# Designing a minibinder for an M67 family peptidase

The target is an M67 family peptidase, or possibly one domain of it, from a Nitrososphaeria archaeon. Its site spans helices and loops, combining hydrophobic surfaces with charged side chains.

Target sequence: MLKIEIRKEHLEEIIKHCSEVYPEECCGLLVGKRCGEKIVVEDFKSTANVFEGDRRFRYTIDPKEYLEVDRIASEKGLEIVGAFHSHTFYGVNPSLKDLELAIPTYVYLIISFLGIHVNFKAWMINEHLKSFSEVVIETV

Starting binder, 71 residues: DRRARFIRRFLVILRLLRIMARENGRESLEDAIEELKEEIESAAESDDDDDDEDEVRRLIRDFLDRIERDN

A model of the two together, with the target as the first chain:
Amino acid sequence: MLKIEIRKEHLEEIIKHCSEVYPEECCGLLVGKRCGEKIVVEDFKSTANVFEGDRRFRYTIDPKEYLEVDRIASEKGLEIVGAFHSHTFYGVNPSLKDLELAIPTYVYLIISFLGIHVNFKAWMINEHLKSFSEVVIETV
Amino acid sequence: DRRARFIRRFLVILRLLRIMARENGRESLEDAIEELKEEIESAAESDDDDDDEDEVRRLIRDFLDRIERDN
């Protein structure tokens, strides 16, 4: 079963950043290593949401920021292993647009501010089913 | 192996460029992005691995700077 490991402190920092840009969607990149059926998230980088439309409902990662995060990760012997974004008015399930734009090897961490409590789940596209499968989150 | 991972990383960047172009009404960039892809693939086929990654990053950075100045 595919899973991700992420430090509790990093998950808390991601959620905090997303709450600070609420009600716009936040986004960013997950940096780490692939160890068989486990992805070890070692760092993250919040990125500006450069979607030119209504950012409460969509996000776009800035390609210049992506290129810089890729360079820094490579210098540390790491790679971009996924991305995160928030849903302001939706739960933790990926949207049809998320599915359309998904990169097959990436894990997607979705944080939802729908309702009273912050919820989150991780997902990866299943290319055979053309749908997302849930990825288990282990906090360390 | 290292070369294959290197190429896959930059194909992801190209996918992000296409997404940005489409989502922000800049579909006219599609041909230029395809030309960039060809340049990247050519640079990545060199037998000298040491500088290929830096060259590809420079190609992408120059492309990004150019499309910002033009619009």

All structures and outcomes here come from computation, not experiment. Each candidate adds mutations to the best design so far, and mutated positions always belong to the binder, which meets the target through helices 1 and 3.

## Side chains along the two helices

Q: Do V to A at position 12 and R to H at position 15 make a stronger or weaker predicted binder?

A: Neither; it is comparable to the start, which is retained. Alanine loses target Y66 but still touches I103. Histidine preserves the hydrogen bond to target A102's backbone and adds packing against I103, so losses and gains may cancel.

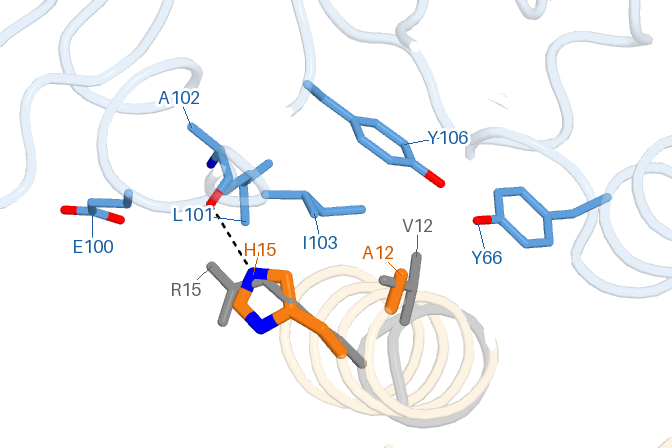
Mutations to A12 and H15 near target Y66, A102 and I103, with old side chains gray, new ones orange and target residues blue. In every panel, a dashed line is a polar contact in that particular model; the text counts only contacts that most of the models share.

Q: Would E to R at position 23 and L to K at position 64 be a step backward?

A: Yes, predicted binding worsens sharply, and the binder cannot be placed reliably. E23 pairs with target R58 and K97, which would probably repel arginine. Lysine also puts a positive charge where leucine rests against target P63 and K64.

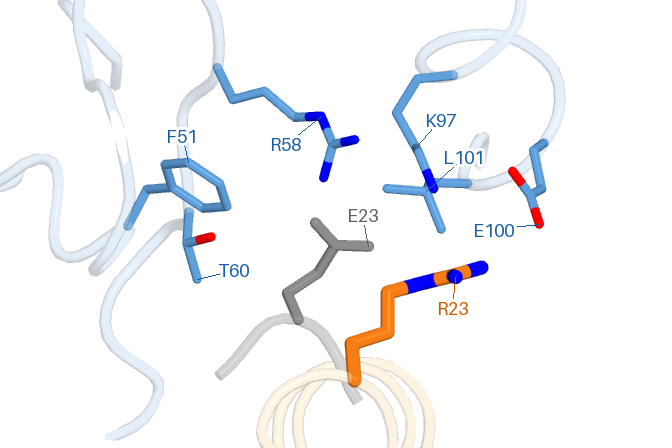
The mutation to R23, overlaid on the earlier pose near target F51, R58 and K97.

Q: What's the verdict on F to M at position 10 and R to K at position 57?

A: Unfavorable: weaker predicted binding. Position 10 only grazes the target either way. Lysine, though still positive, loses arginine's salt bridge to target D70 and packing against R71. Other helix 3 contacts with target P63, K64 and L67 also disappear.

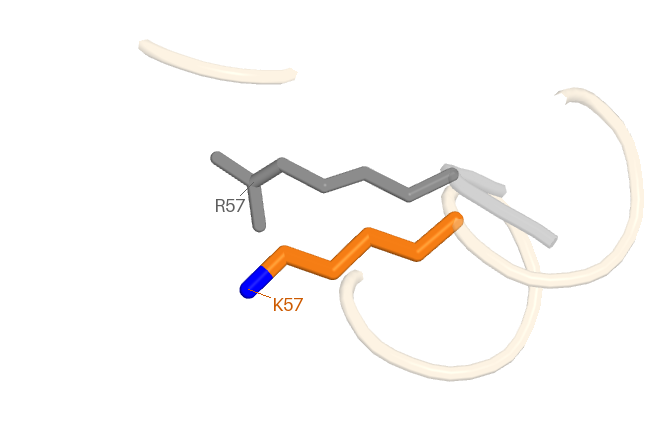
The mutation to K57, with the old binder overlaid on the new pose.

Q: Do V to F at position 12, L to W at position 16 and R to N at position 57 reduce the modelled hold?

A: Yes, the modelled hold is greatly reduced, with no dependable binding arrangement. Binder V12 and L16 both lie against target Y66, where two bulky rings may not fit. Asparagine also cannot form the salt bridge to target D70.

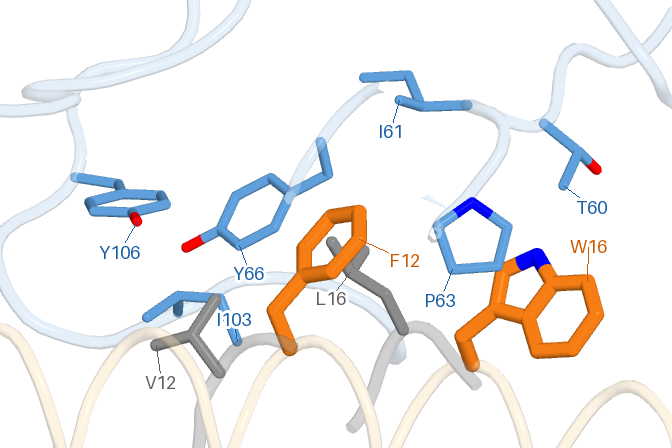
Mutations to F12 and W16 near target P63, Y66 and I103.

Q: Do V to S at position 12, I to L at position 19 and N to D at position 24 help or hurt?

A: They hurt predicted binding. Serine loses target Y66, while leucine maintains contact with target L101. Position 24 trades a hydrogen bond to target E52's backbone for a negative charge near that glutamate, a likely source of repulsion.

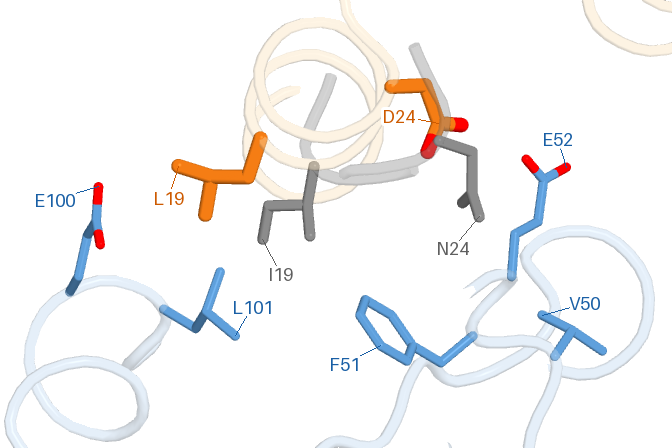
Mutations to D24 and L19 near target E52 and L101.

## Facing the target's helical surface

Q: Where does I to P at position 60 belong: stronger binder, weaker binder or no change in the prediction?

A: A much weaker predicted binder, with no trustworthy placement. Isoleucine packs against target L67. Proline lacks the backbone hydrogen a helix needs for its hydrogen bonds, so it probably distorts helix 3.

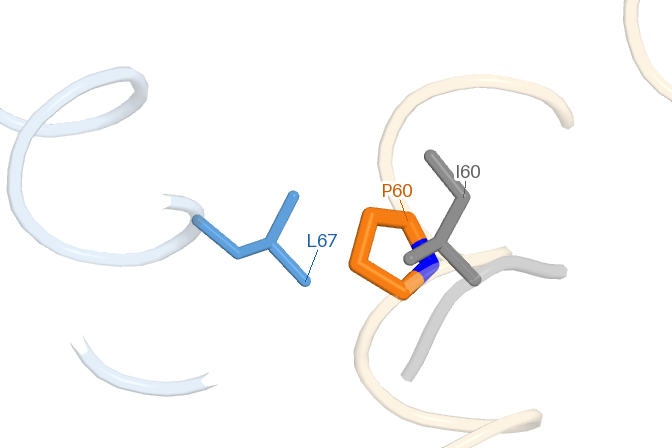
The mutation to P60, overlaid on the earlier pose beside target L67.

Q: With I to V at position 13 and R to Y at position 57, would you expect a stronger or weaker binder?

A: Neither; predicted binding is comparable, and the start remains the best design so far. Valine keeps target Y66 but loses L67. Tyrosine replaces the salt bridge to target D70 with a hydrogen bond, bonds to target R71's backbone and packs against L67 and R71.

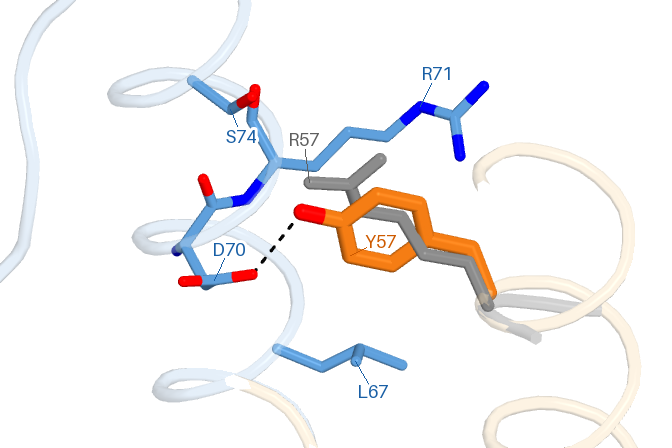
The mutation to Y57 near target L67, D70 and R71.

Q: Would I to G at position 13, L to Y at position 64 and E to G at position 68 be a step backward?

A: Yes, predicted binding falls steeply, leaving the pose uncertain. The glycines remove side chains that cover target Y66 and L67 and pair with K64, and they may loosen both helices. Tyrosine's effect beside target P63 cannot be separated out.

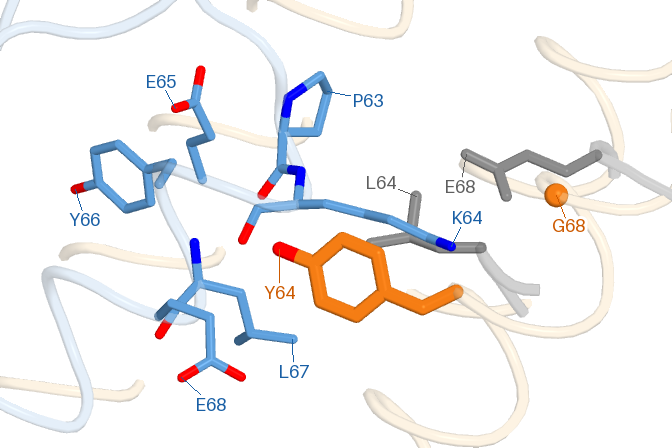
Mutations to Y64 and G68, overlaid on the earlier pose near target P63 and K64.

Q: What's the verdict on R to Y at position 57 alone?

A: Favorable: stronger predicted binding, making this the best design so far. Tyrosine again packs against target L67 and R71 and hydrogen bonds to D70 and the R71 backbone, apparently outweighing the lost salt bridge. Binder N24 also gains a hydrogen bond to target T60. By comparison, valine at position 13 seems to cancel this benefit in the earlier pairing.

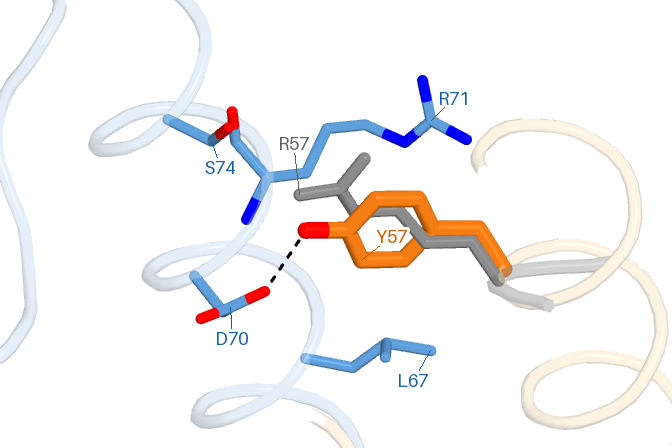
The mutation to Y57 among target L67, D70, R71 and S74.

## Charged contacts and neighboring hydrophobic patches

Q: With Y57 carried forward, do R to Q at position 15, E to Q at position 23 and L to F at position 64 loosen the predicted hold?

A: Yes, the predicted hold is far weaker. Position 15 loses its bond to target A102's backbone. Position 23 exchanges salt bridges with target R58 and K97 for contacts with F51 and T60, and binder L16 and N24 lose contacts too. Phenylalanine additionally reaches target L67, without rescuing the combination.

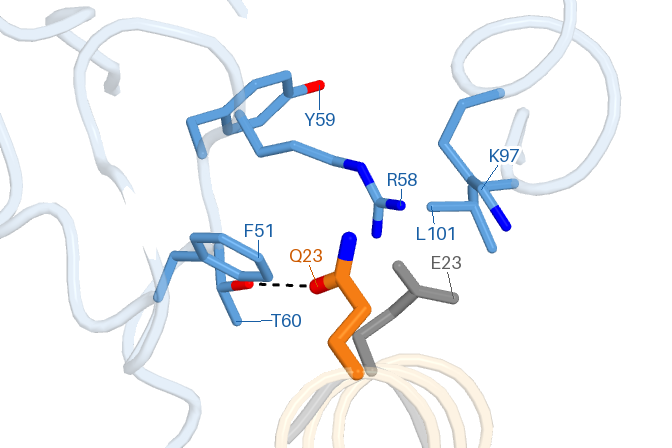
The mutation to Q23 near target F51, R58, T60 and K97.

Q: Does R to E at position 9 help or hurt?

A: It hurts predicted binding badly, and no convincing complex emerges. Arginine forms a salt bridge with target D70, so reversing the charge probably turns attraction into repulsion.

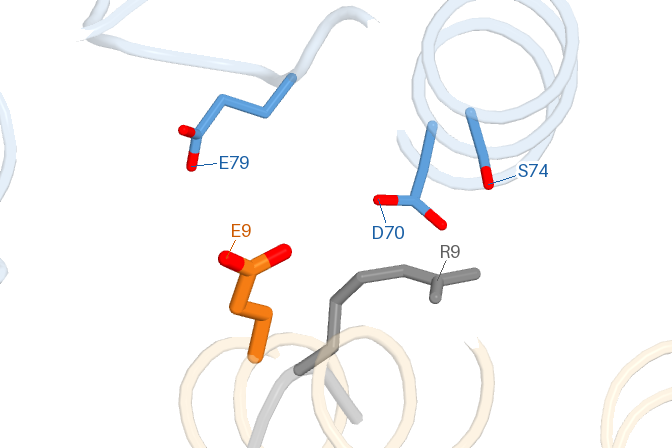
The mutation to E9, overlaid on the earlier pose near target D70, S74 and E79.

Q: How would you sort I to E at position 60: stronger, weaker or unchanged predicted binding?

A: Much weaker in the prediction, with no reliable pose. Glutamate replaces a hydrophobic contact with target L67, and burying a charge there is probably costly.

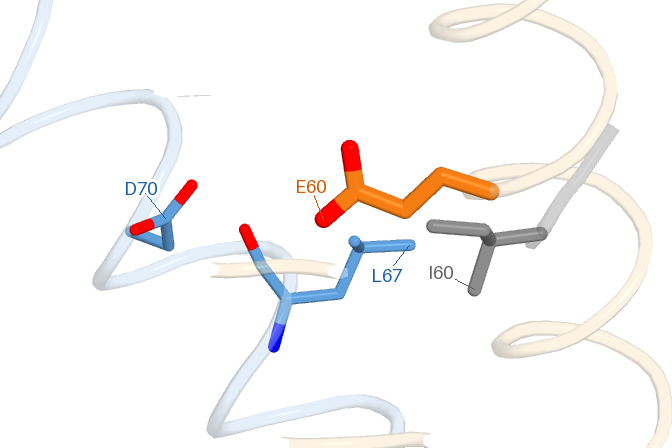
The mutation to E60, overlaid on the earlier pose near target L67 and D70.

Q: Do V to I at position 12 and N to R at position 71 give a stronger or weaker predicted binder?

A: A stronger predicted binder; both join Y57 in the best design so far. The larger isoleucine keeps target I103 and reaches Y106. At the binder's end, where asparagine only brushes target E52, arginine forms a salt bridge with it. Either mutation, or both, could be responsible.

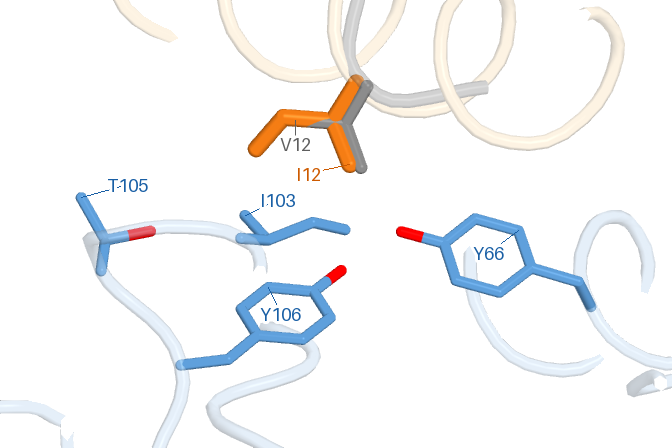
The mutation to I12 near target Y66, I103 and Y106.

## Around target P63 and the loops

Q: Would R to M at position 15 and M to L at position 20 be a step backward?

A: Yes, predicted binding worsens greatly. Methionine at 15 loses the hydrogen bond to target A102's backbone and most contact with I103. Leucine at 20 retains target P63 but no longer reaches T60. Their separate costs are unknown.

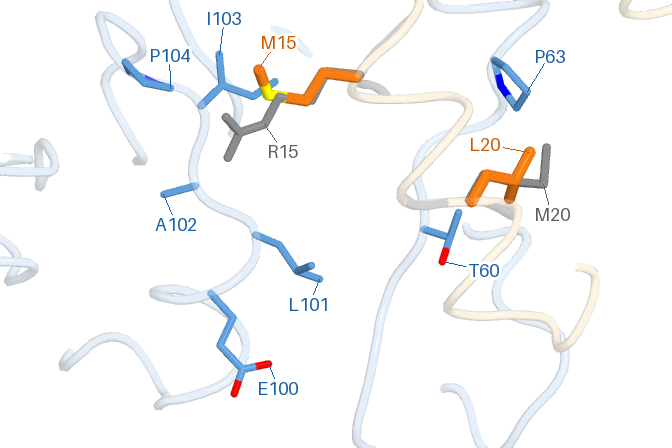
Mutations to M15 and L20 near target T60, P63, A102 and I103.

Q: What's the verdict on I to V at position 13 and E to Q at position 23?

A: Unfavorable: weaker predicted binding. Valine still touches target Y66. Glutamine hydrogen bonds to target T60 and the Y59 backbone, but these neutral contacts may not repay the lost salt bridges to R58 and K97. Binder N24 also loses its bond to target T60, and binder Y57 its packing against D70.

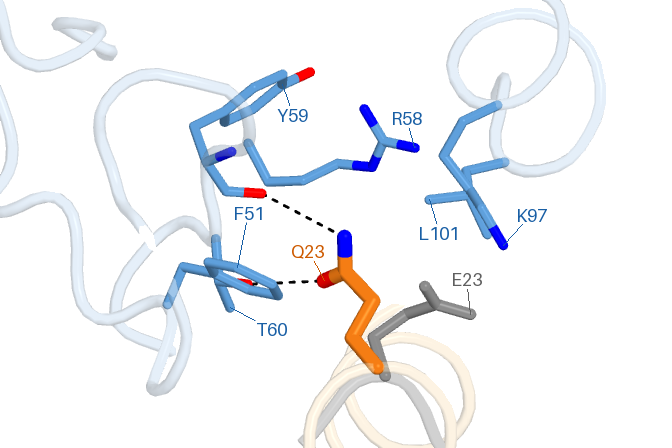
The mutation to Q23 near target R58, Y59, T60 and K97.

Q: Do R to Y at position 26, D to W at position 54 and L to D at position 64 reduce the computed hold?

A: Yes, the computed hold drops drastically, and the binder's placement is unresolved. R26 only skims target E52, but replacing D54 removes a salt bridge to target R71. Aspartate is probably a poor substitute for leucine's nonpolar packing against target P63 and K64.

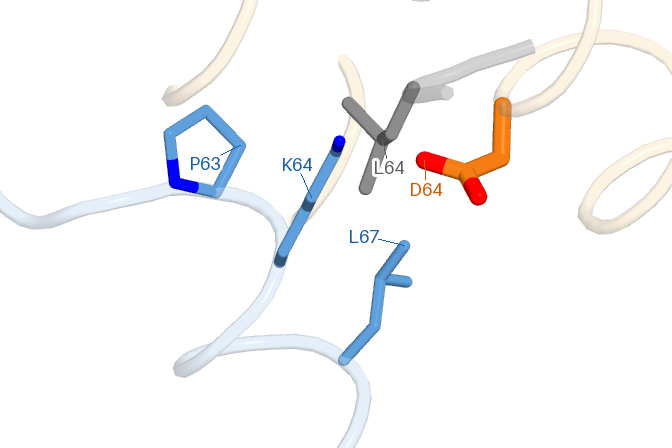
The mutation to D64 near target P63, K64 and L67.

Q: Where do L to I at position 17, N to Q at position 24 and I to V at position 60 belong: stronger, weaker or unchanged predicted binding?

A: Stronger predicted binding, and all three are kept. I17 and V60 preserve packing against target P63 and L67, respectively. Glutamine hydrogen bonds to target E52, replacing asparagine's bond to that residue's backbone. Elsewhere the binder gains contacts with target F51, Y66 and L101 and loses some with T60, K97 and I103, so no single contact explains the gain.

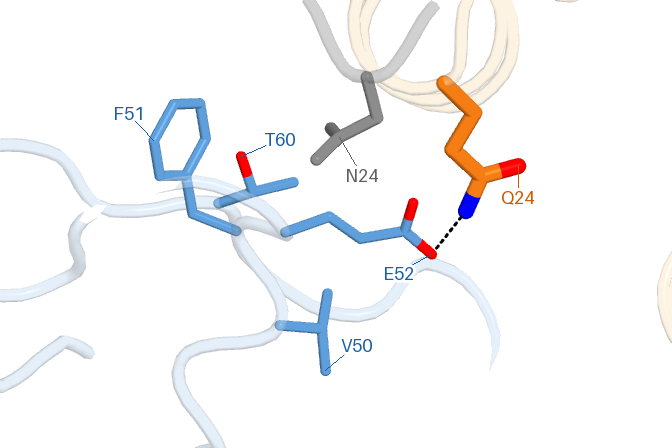
The mutation to Q24 near target F51, E52 and T60.

## The whole interface

The best design overall carries I12, I17, Q24, Y57, V60 and R71, and its predicted binding is far better than the start's.

Final sequence: DRRARFIRRFLIILRLIRIMAREQGRESLEDAIEELKEEIESAAESDDDDDDEDEVYRLVRDFLDRIERDR

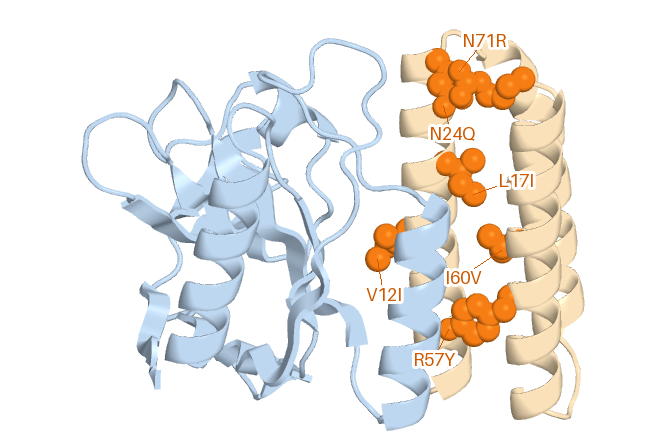
The final complex, with the target pale blue, the binder pale orange and side chains that differ from the start as orange spheres.

The predictions favor moderately sized hydrophobic side chains at the binder's center: positions 12, 13 and 16 around target Y66, 19 against L101, 17, 20 and 64 around P63, and 60 against L67. Tyrosine at 57, combining packing with hydrogen bonds, is the only gain isolated to one mutation.

Around this center, they favor arginine at binder position 9 for target D70. Combined mutations also suggest glutamate at 23 for target R58, arginine or histidine at 15 for the A102 backbone, and a neutral amide at 24 plus arginine at 71 for target E52.

They disfavor glutamate at binder position 9 and proline or glutamate at 60. With less certainty, they also argue against charges at 64, aspartate at 24, paired bulky rings at 12 and 16, and glycines in the contacting helices.